The surface this binder covers lies on a winged helix-turn-helix domain-containing protein from Brachyspira. It runs along a helical stretch near the target's C-terminus, lined with aromatic and aliphatic side chains, and continues onto helices and loops from earlier in the chain. The binder is a 78-residue miniprotein of two helices joined by a short loop.

Target sequence: MALLKYRDYDKYVLKFFYEINKPAHRKDTYKKLKEYTNTTEEDFNLITKNGYNKFNSRIHWSLVVLKKAQLIENIDKGIYQITDFGKKFYEENPNFDFKTLKEKTPYLENSKNNSDDDDIEEIEDENRNEIEKSIEEYYESVEKDILDRLQYMGDTMSIRALNLKIYV

Starting binder: MSEEEEKELKKEFSEIIEEAKKGFEKQDEKIVKTLREVYGYDDEEVKKVLKALQKREKKIIDKFLDLFEKMLKKLKKQ

None of these binders has been made or assayed, so every structure and outcome below is computed. Each trial is compared with the template, the best design so far. Substitutions are always in the binder.

What follows from M1Q at the N-terminus and F68Y in helix 2?

The pair is predicted to be tolerated, with no gain. Q1 gives up the methionine's packing against target M157, and the more polar Y68 only grazes target L150 and M153. Neither original contact seems essential, and the template stays.

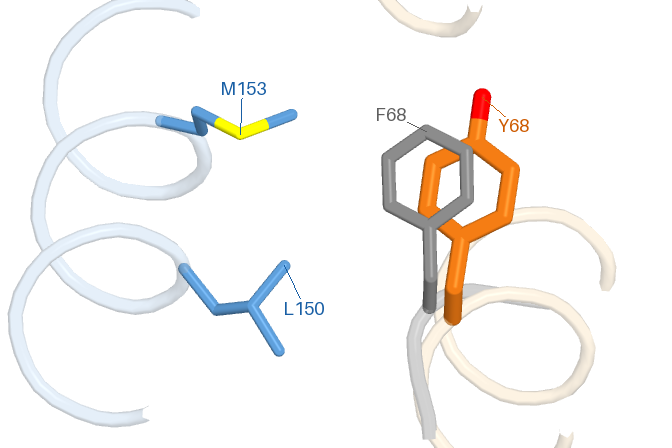
F68Y near target L150 and M153, with the old side chain in gray, the new one in orange and target residues in blue. The close-ups each come from a single predicted structure, whose polar contacts are dashed; the text goes by what most predictions agree on, which may be fewer bonds.

How does helix 2 take L53E, F64H and L75I?

No real change in binding is expected. E53 keeps target N50 but loses I135 and a backbone hydrogen bond to Y139. H64 holds target E143, I146 and L147 but not L150, while I75 still meets M157. The contacts do not explain why these losses cost so little.

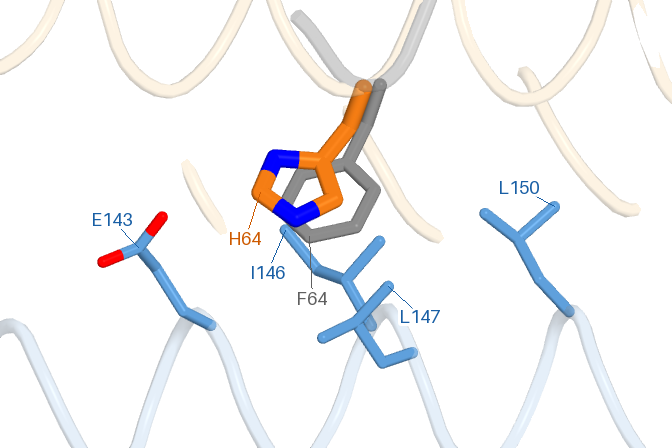
F64H with target E143, I146, L147 and L150.

What if L75I is paired with F64Y?

This too is predicted to be tolerated. The hydroxyl of Y64 allows a hydrogen bond to target E143, but packing on L150 is lost, and I75 again rests on M157. The new bond brings no net benefit.

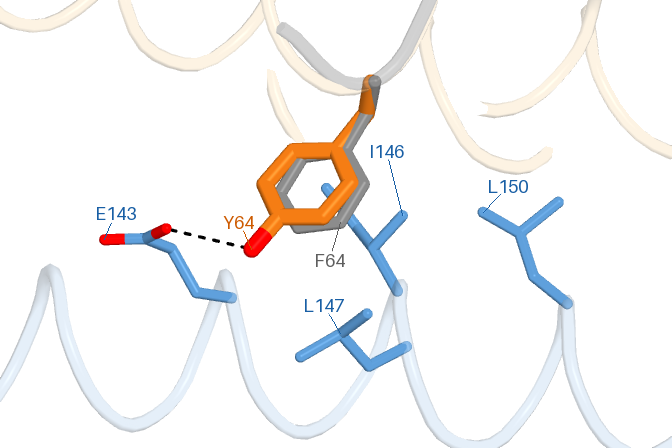
F64Y beside target E143, I146, L147 and L150.

Do E19W and Q27L in helix 1, with M71I in helix 2, alter binding?

They are expected neither to help nor to hurt. W19 trades a salt bridge to target R149 for packing on V142, D145 and R149. L27 adds target Y139 to its Y138 contact, and I71 shifts from L150 and M153 to L162. The gains and losses may simply offset each other.

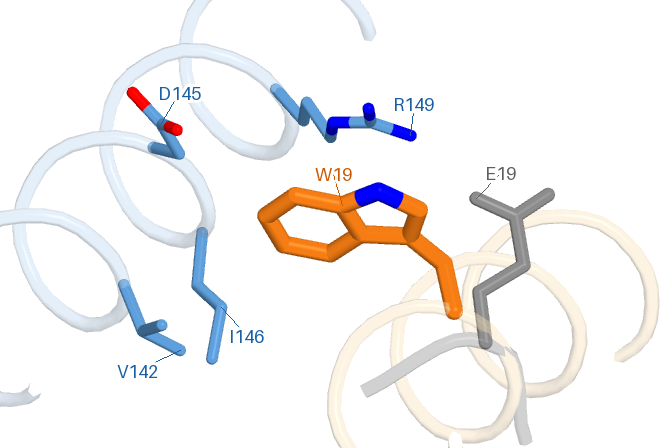
E19W among target V142, D145, I146 and R149.

What comes of R36Q, late in helix 1, with M71V?

Both are predicted to be tolerated. Position 36 only brushes target K77 with either side chain. V71 leaves target L150 and M153 for L164, suggesting that this position has alternative nonpolar partners.

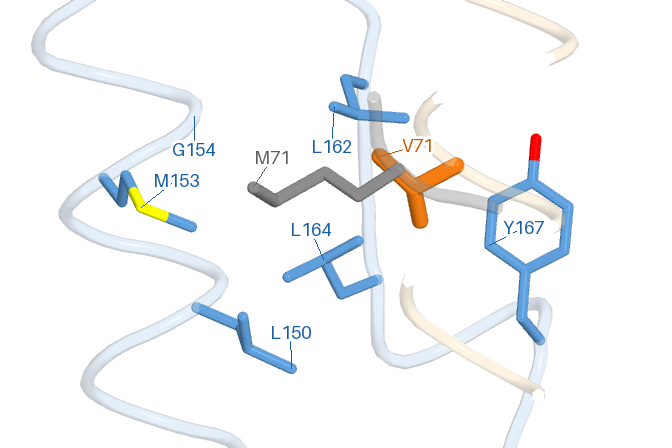
M71V with target L150, M153, L162 and L164.

How do L9V, Q27H and R36K fare in helix 1?

Predicted binding stays about level. The smaller V9 still reaches target M153 and M157, H27 adds I135 to Y138, and K36 remains marginal to K77. Binder E8 gains a salt bridge to target R160, while E5 and F68 lose packing.

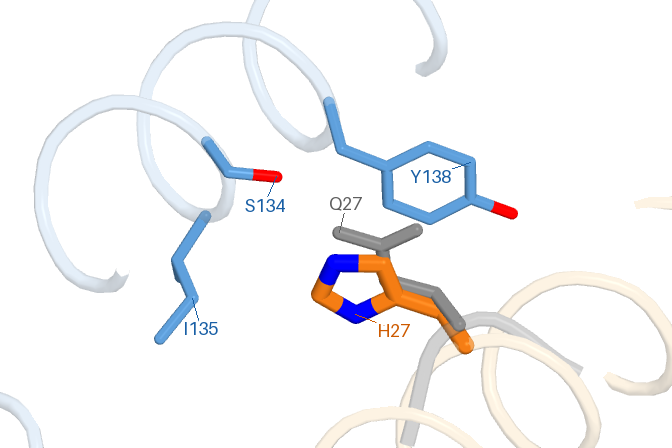
Q27H next to target S134, I135 and Y138.

What is the effect of L35I in helix 1 and F68L in helix 2?

The prediction is that both are tolerated. I35 lies against target Y52 as leucine did, preserving a nonpolar contact. L68 has only a slight hold on target L150, again suggesting that phenylalanine is dispensable here.

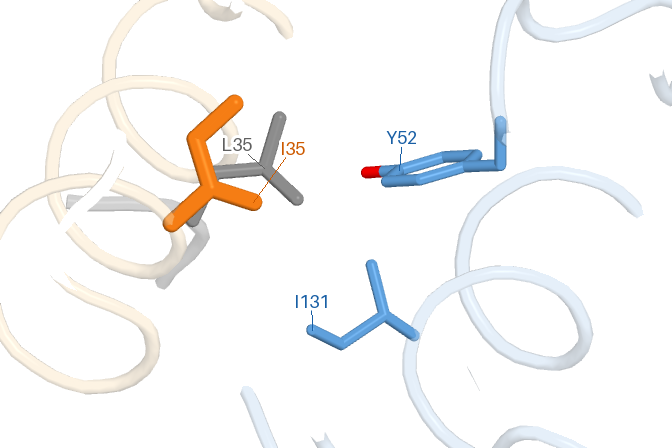
L35I with target Y52 and I131.

What happens with E19D and G23W in helix 1, plus E57K in helix 2?

This set is expected to hurt. D19 keeps the salt bridge to target R149. W23 reaches target V142 but loses glycine's backbone hydrogen bond to Y138, and binder F24 also leaves Y138. K57 stays against target Y139 without glutamate's hydrogen bond. Crowding by tryptophan and the two lost bonds are plausible causes, though the trial cannot separate them.

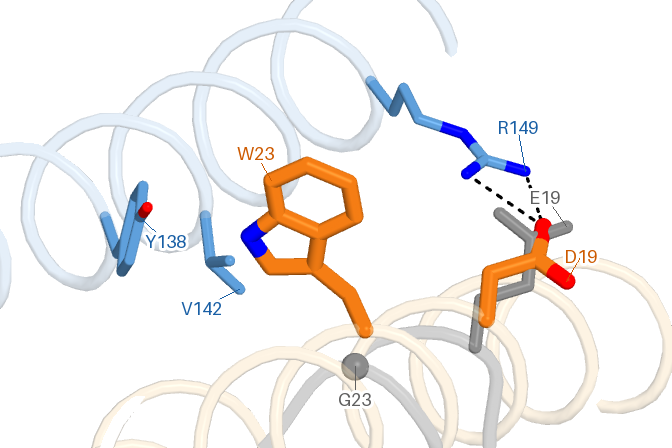
G23W and E19D with target Y138, V142 and R149.

Where do Q27S and T34V in helix 1, with L75M in helix 2, leave the design?

They leave it essentially unchanged in predicted binding. S27 still contacts target Y138, and V34, shaped much like threonine, keeps I131. The longer M75 reaches target G154 as well as M157, without a net gain.

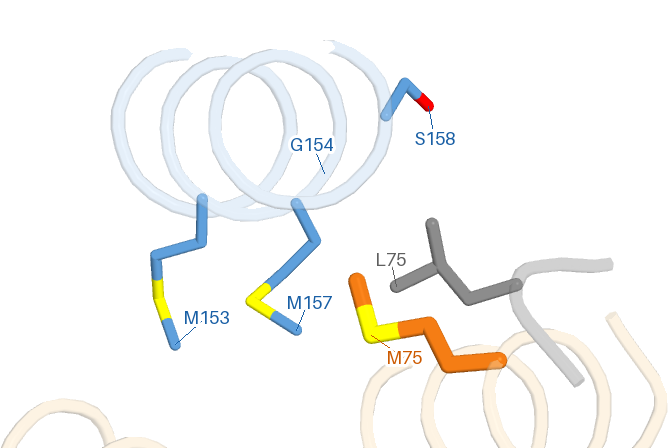
L75M near target M153, G154, M157 and S158.

What about Y39W at the end of helix 1 and D42Y in the loop?

These larger side chains are predicted to be tolerated, but no more. W39 keeps the backbone bond to target R26 and the packing on H60 and I131, adding W61 and V64. Y42 exchanges a salt bridge to target K27 for packing on H25 and K27. The starting design is still the template.

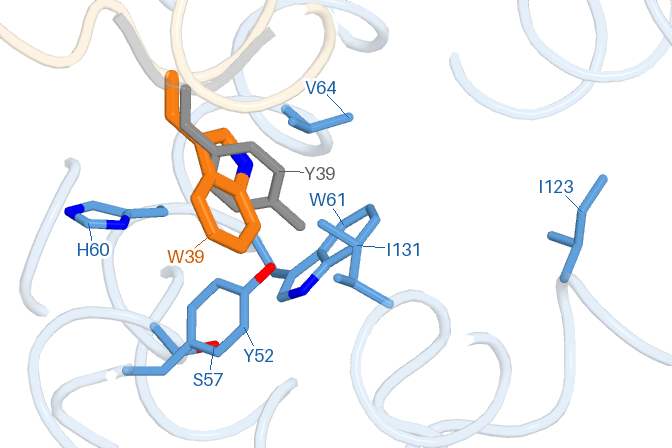
Y39W among target H60, W61, V64 and I131.

How does the binder respond to L35S in helix 1 and F64L in helix 2?

The combination is predicted to be advantageous and becomes the template. S35 replaces packing against target Y52 with a hydrogen bond, a natural match for a tyrosine hydroxyl. L64 keeps target I146 and L147 while releasing E143 and L150. The new bond or a better fit of leucine could be responsible, but neither substitution is tested alone.

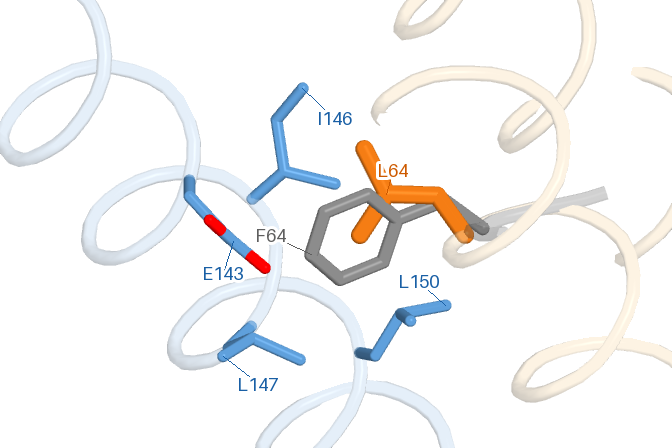
F64L with target E143, I146, L147 and L150.

Do E8N and E12H, early in helix 1, make a difference?

Little difference is predicted. N8 loses a faint contact with target R160, and H12 lies on M153 as glutamate did. Neither negative charge appears necessary.

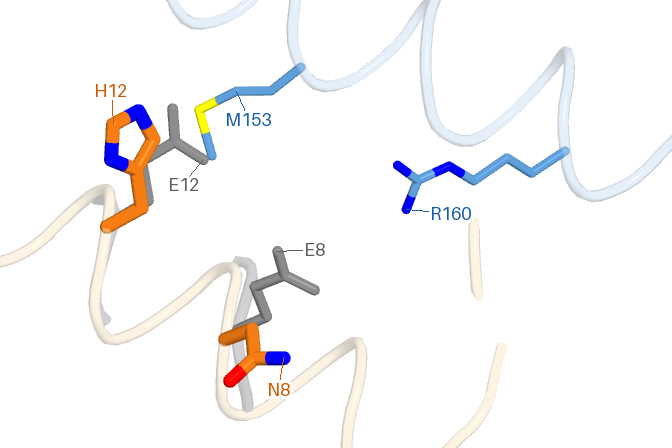
E12H and E8N near target M153 and R160.

What results from L67N in helix 2 and Q78R at the C-terminus?

Binding is expected to hold steady. N67 settles against target L147, which leucine only skimmed, while R78 loses the hydrogen bond to S158. That terminal bond probably contributes little.

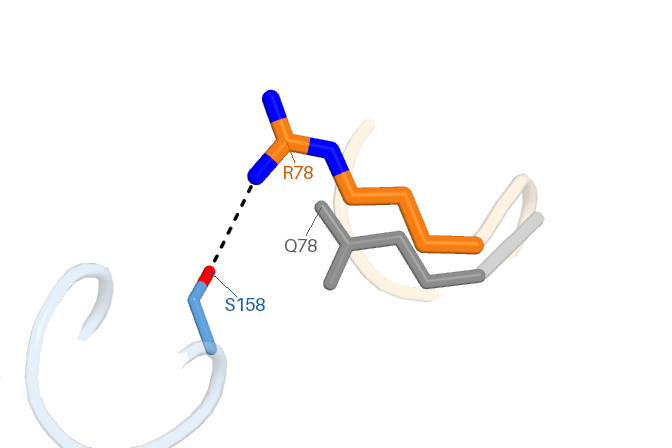
Q78R beside target S158.

What do Y39G and G40D, where helix 1 turns into the loop, do with K48Q in helix 2?

Together they are expected to help, and all three join S35 and L64 in the template. G39 gives up tyrosine's packing on target Y52, H60, W61 and I131 and its hydrogen bond to W61, and its backbone now bonds to H60 instead of R26. D40 keeps a backbone bond to target R26, adding salt bridges to R26 and K77 and a hydrogen bond to Y80. Q48 bonds to the backbone of target G51, which lysine scarcely reached. An acid suits this basic patch, and glycine may let the turn bring it into place, but the credit belongs to the group.

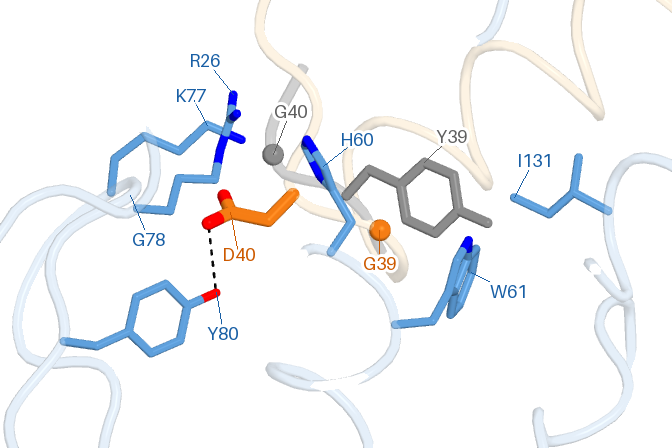
Y39G and G40D with target R26, H60, W61, K77 and Y80.

How do Y41G in the loop and E45Y and M71V in helix 2 turn out?

They are predicted to be severely damaging. The variant cannot be placed on the target with confidence, so only the old contacts offer clues. Y41 packs on target Y52 and H60 and bonds to S57, and E45 pairs with R26. Since M71V is tolerated in the starting design, removing the ring or the acid is the likelier cause.

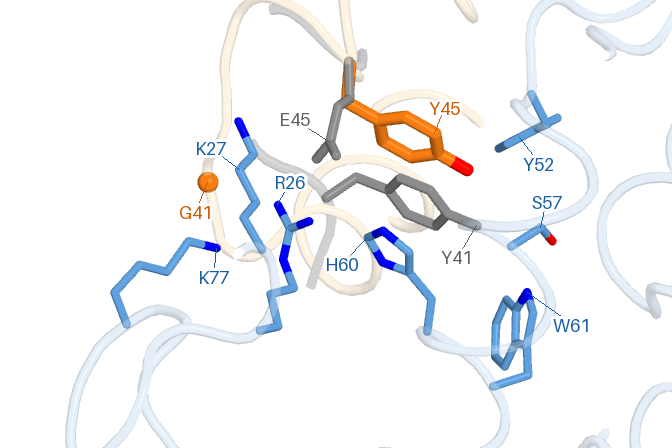
E45Y and Y41G, laid onto the template's pose, with target R26, Y52, S57 and H60.

What is the result of L9V in helix 1 with E45Q and L75G in helix 2?

These are expected to hurt badly. V9 keeps target M153 and M157, as in its earlier, tolerated appearance. Uncharged Q45 loses the salt bridge to target R26, and G75 has no side chain to lay on M157 and may loosen the helix. Either could account for the drop.

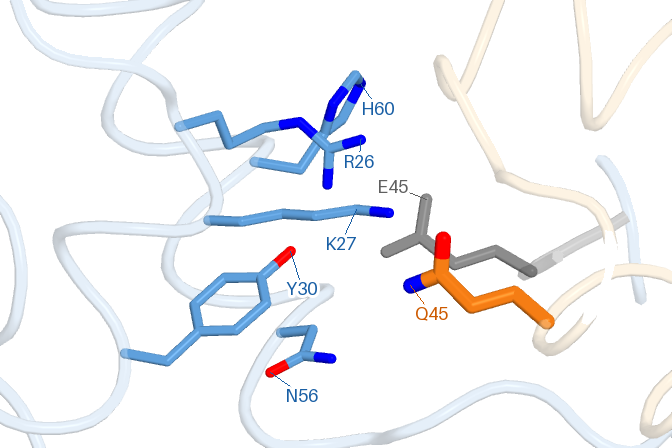
E45Q near target R26, K27, Y30 and N56.

How does the template take E5V in helix 1 and L53Q in helix 2?

The predicted damage is large. V5 leaves target M157. Q53 bonds to the backbone of target N50 and packs on Y139, but loses I135 and the backbone bond to Y139. Binder D40 also loses its salt bridges to target R26 and K77. Because L53E is tolerated in the starting design, polarity at 53 is not a sufficient explanation, and the disturbed loop may matter more.

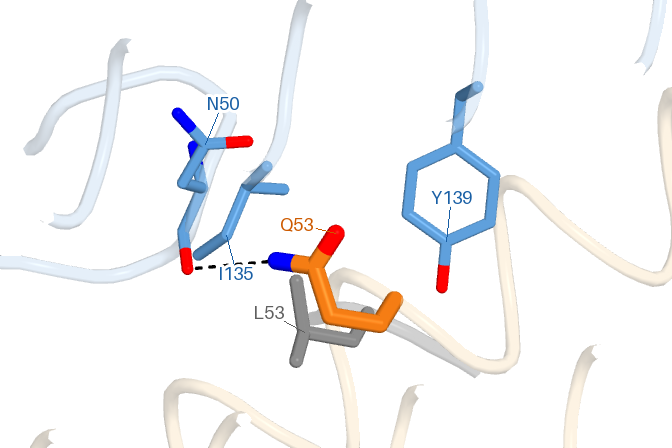
L53Q with target N50, I135 and Y139.

What comes of E5D and T34S in helix 1 with R56L in helix 2?

This set is predicted to be strongly damaging, so the template stays. D5 keeps target M157 and adds a salt bridge to R160, but S34 falls short of I131. L56 retains only target Y139, losing arginine's hydrogen bond to N50 and salt bridge to E136. Binder I31 and Q48 lose contacts too. These losses appear to outweigh any relief from removing a positive charge beside target K49.

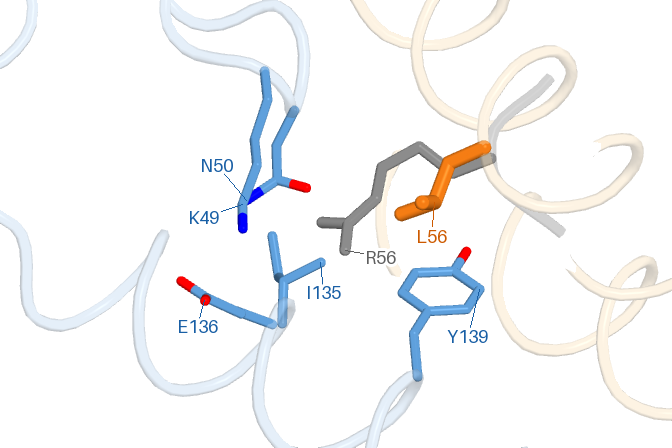
R56L among target K49, N50, E136 and Y139.

The best design carries L35S, Y39G, G40D, K48Q and F64L. It has a confidently modelled interface and is predicted to bind far better than the start.

Final binder: MSEEEEKELKKEFSEIIEEAKKGFEKQDEKIVKTSREVGDYDDEEVKQVLKALQKREKKIIDKLLDLFEKMLKKLKKQ

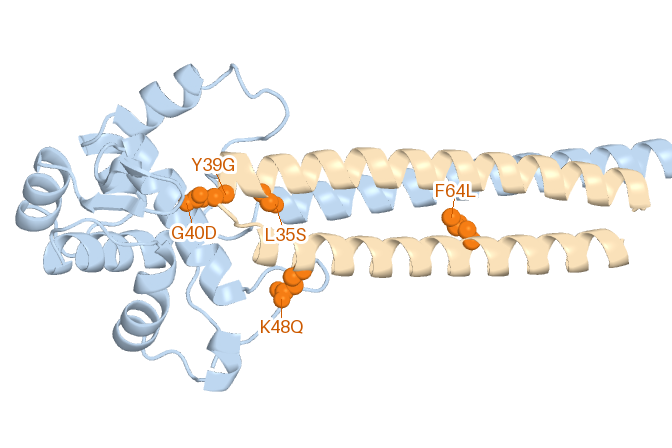
The final complex, with the target in pale blue, the binder in pale orange and the side chains that differ from the start as orange spheres.

The predictions favor a binder with a polar network around its turn. Acids at 40 and 45 meet target R26, with D40 also reaching K77 and Y80. Glycine at 39 and an aromatic ring at 41 sit against target H60, while serine at 35 and glutamine at 48 hydrogen-bond to Y52 and G51. Farther along, R56 and E57 supply polar partners for target N50, E136 and Y139, and G23 lies close against Y138.

Along the target's helical stretch, the favored design places largely nonpolar side chains at binder positions 9, 13, 16, 24, 31, 53, 60, 64 and 75, covering target I131 through M157. Positions 27, 36, 68 and 71 accept variety, and added packing by itself brings no evident gain. The changes to avoid, each seen only in combination, are bulk at 23, loss of the ring at 41 or the charge at 45 or 56, lysine at 57, serine at 34, glycine at 75, and any that pull D40 away from its basic partners.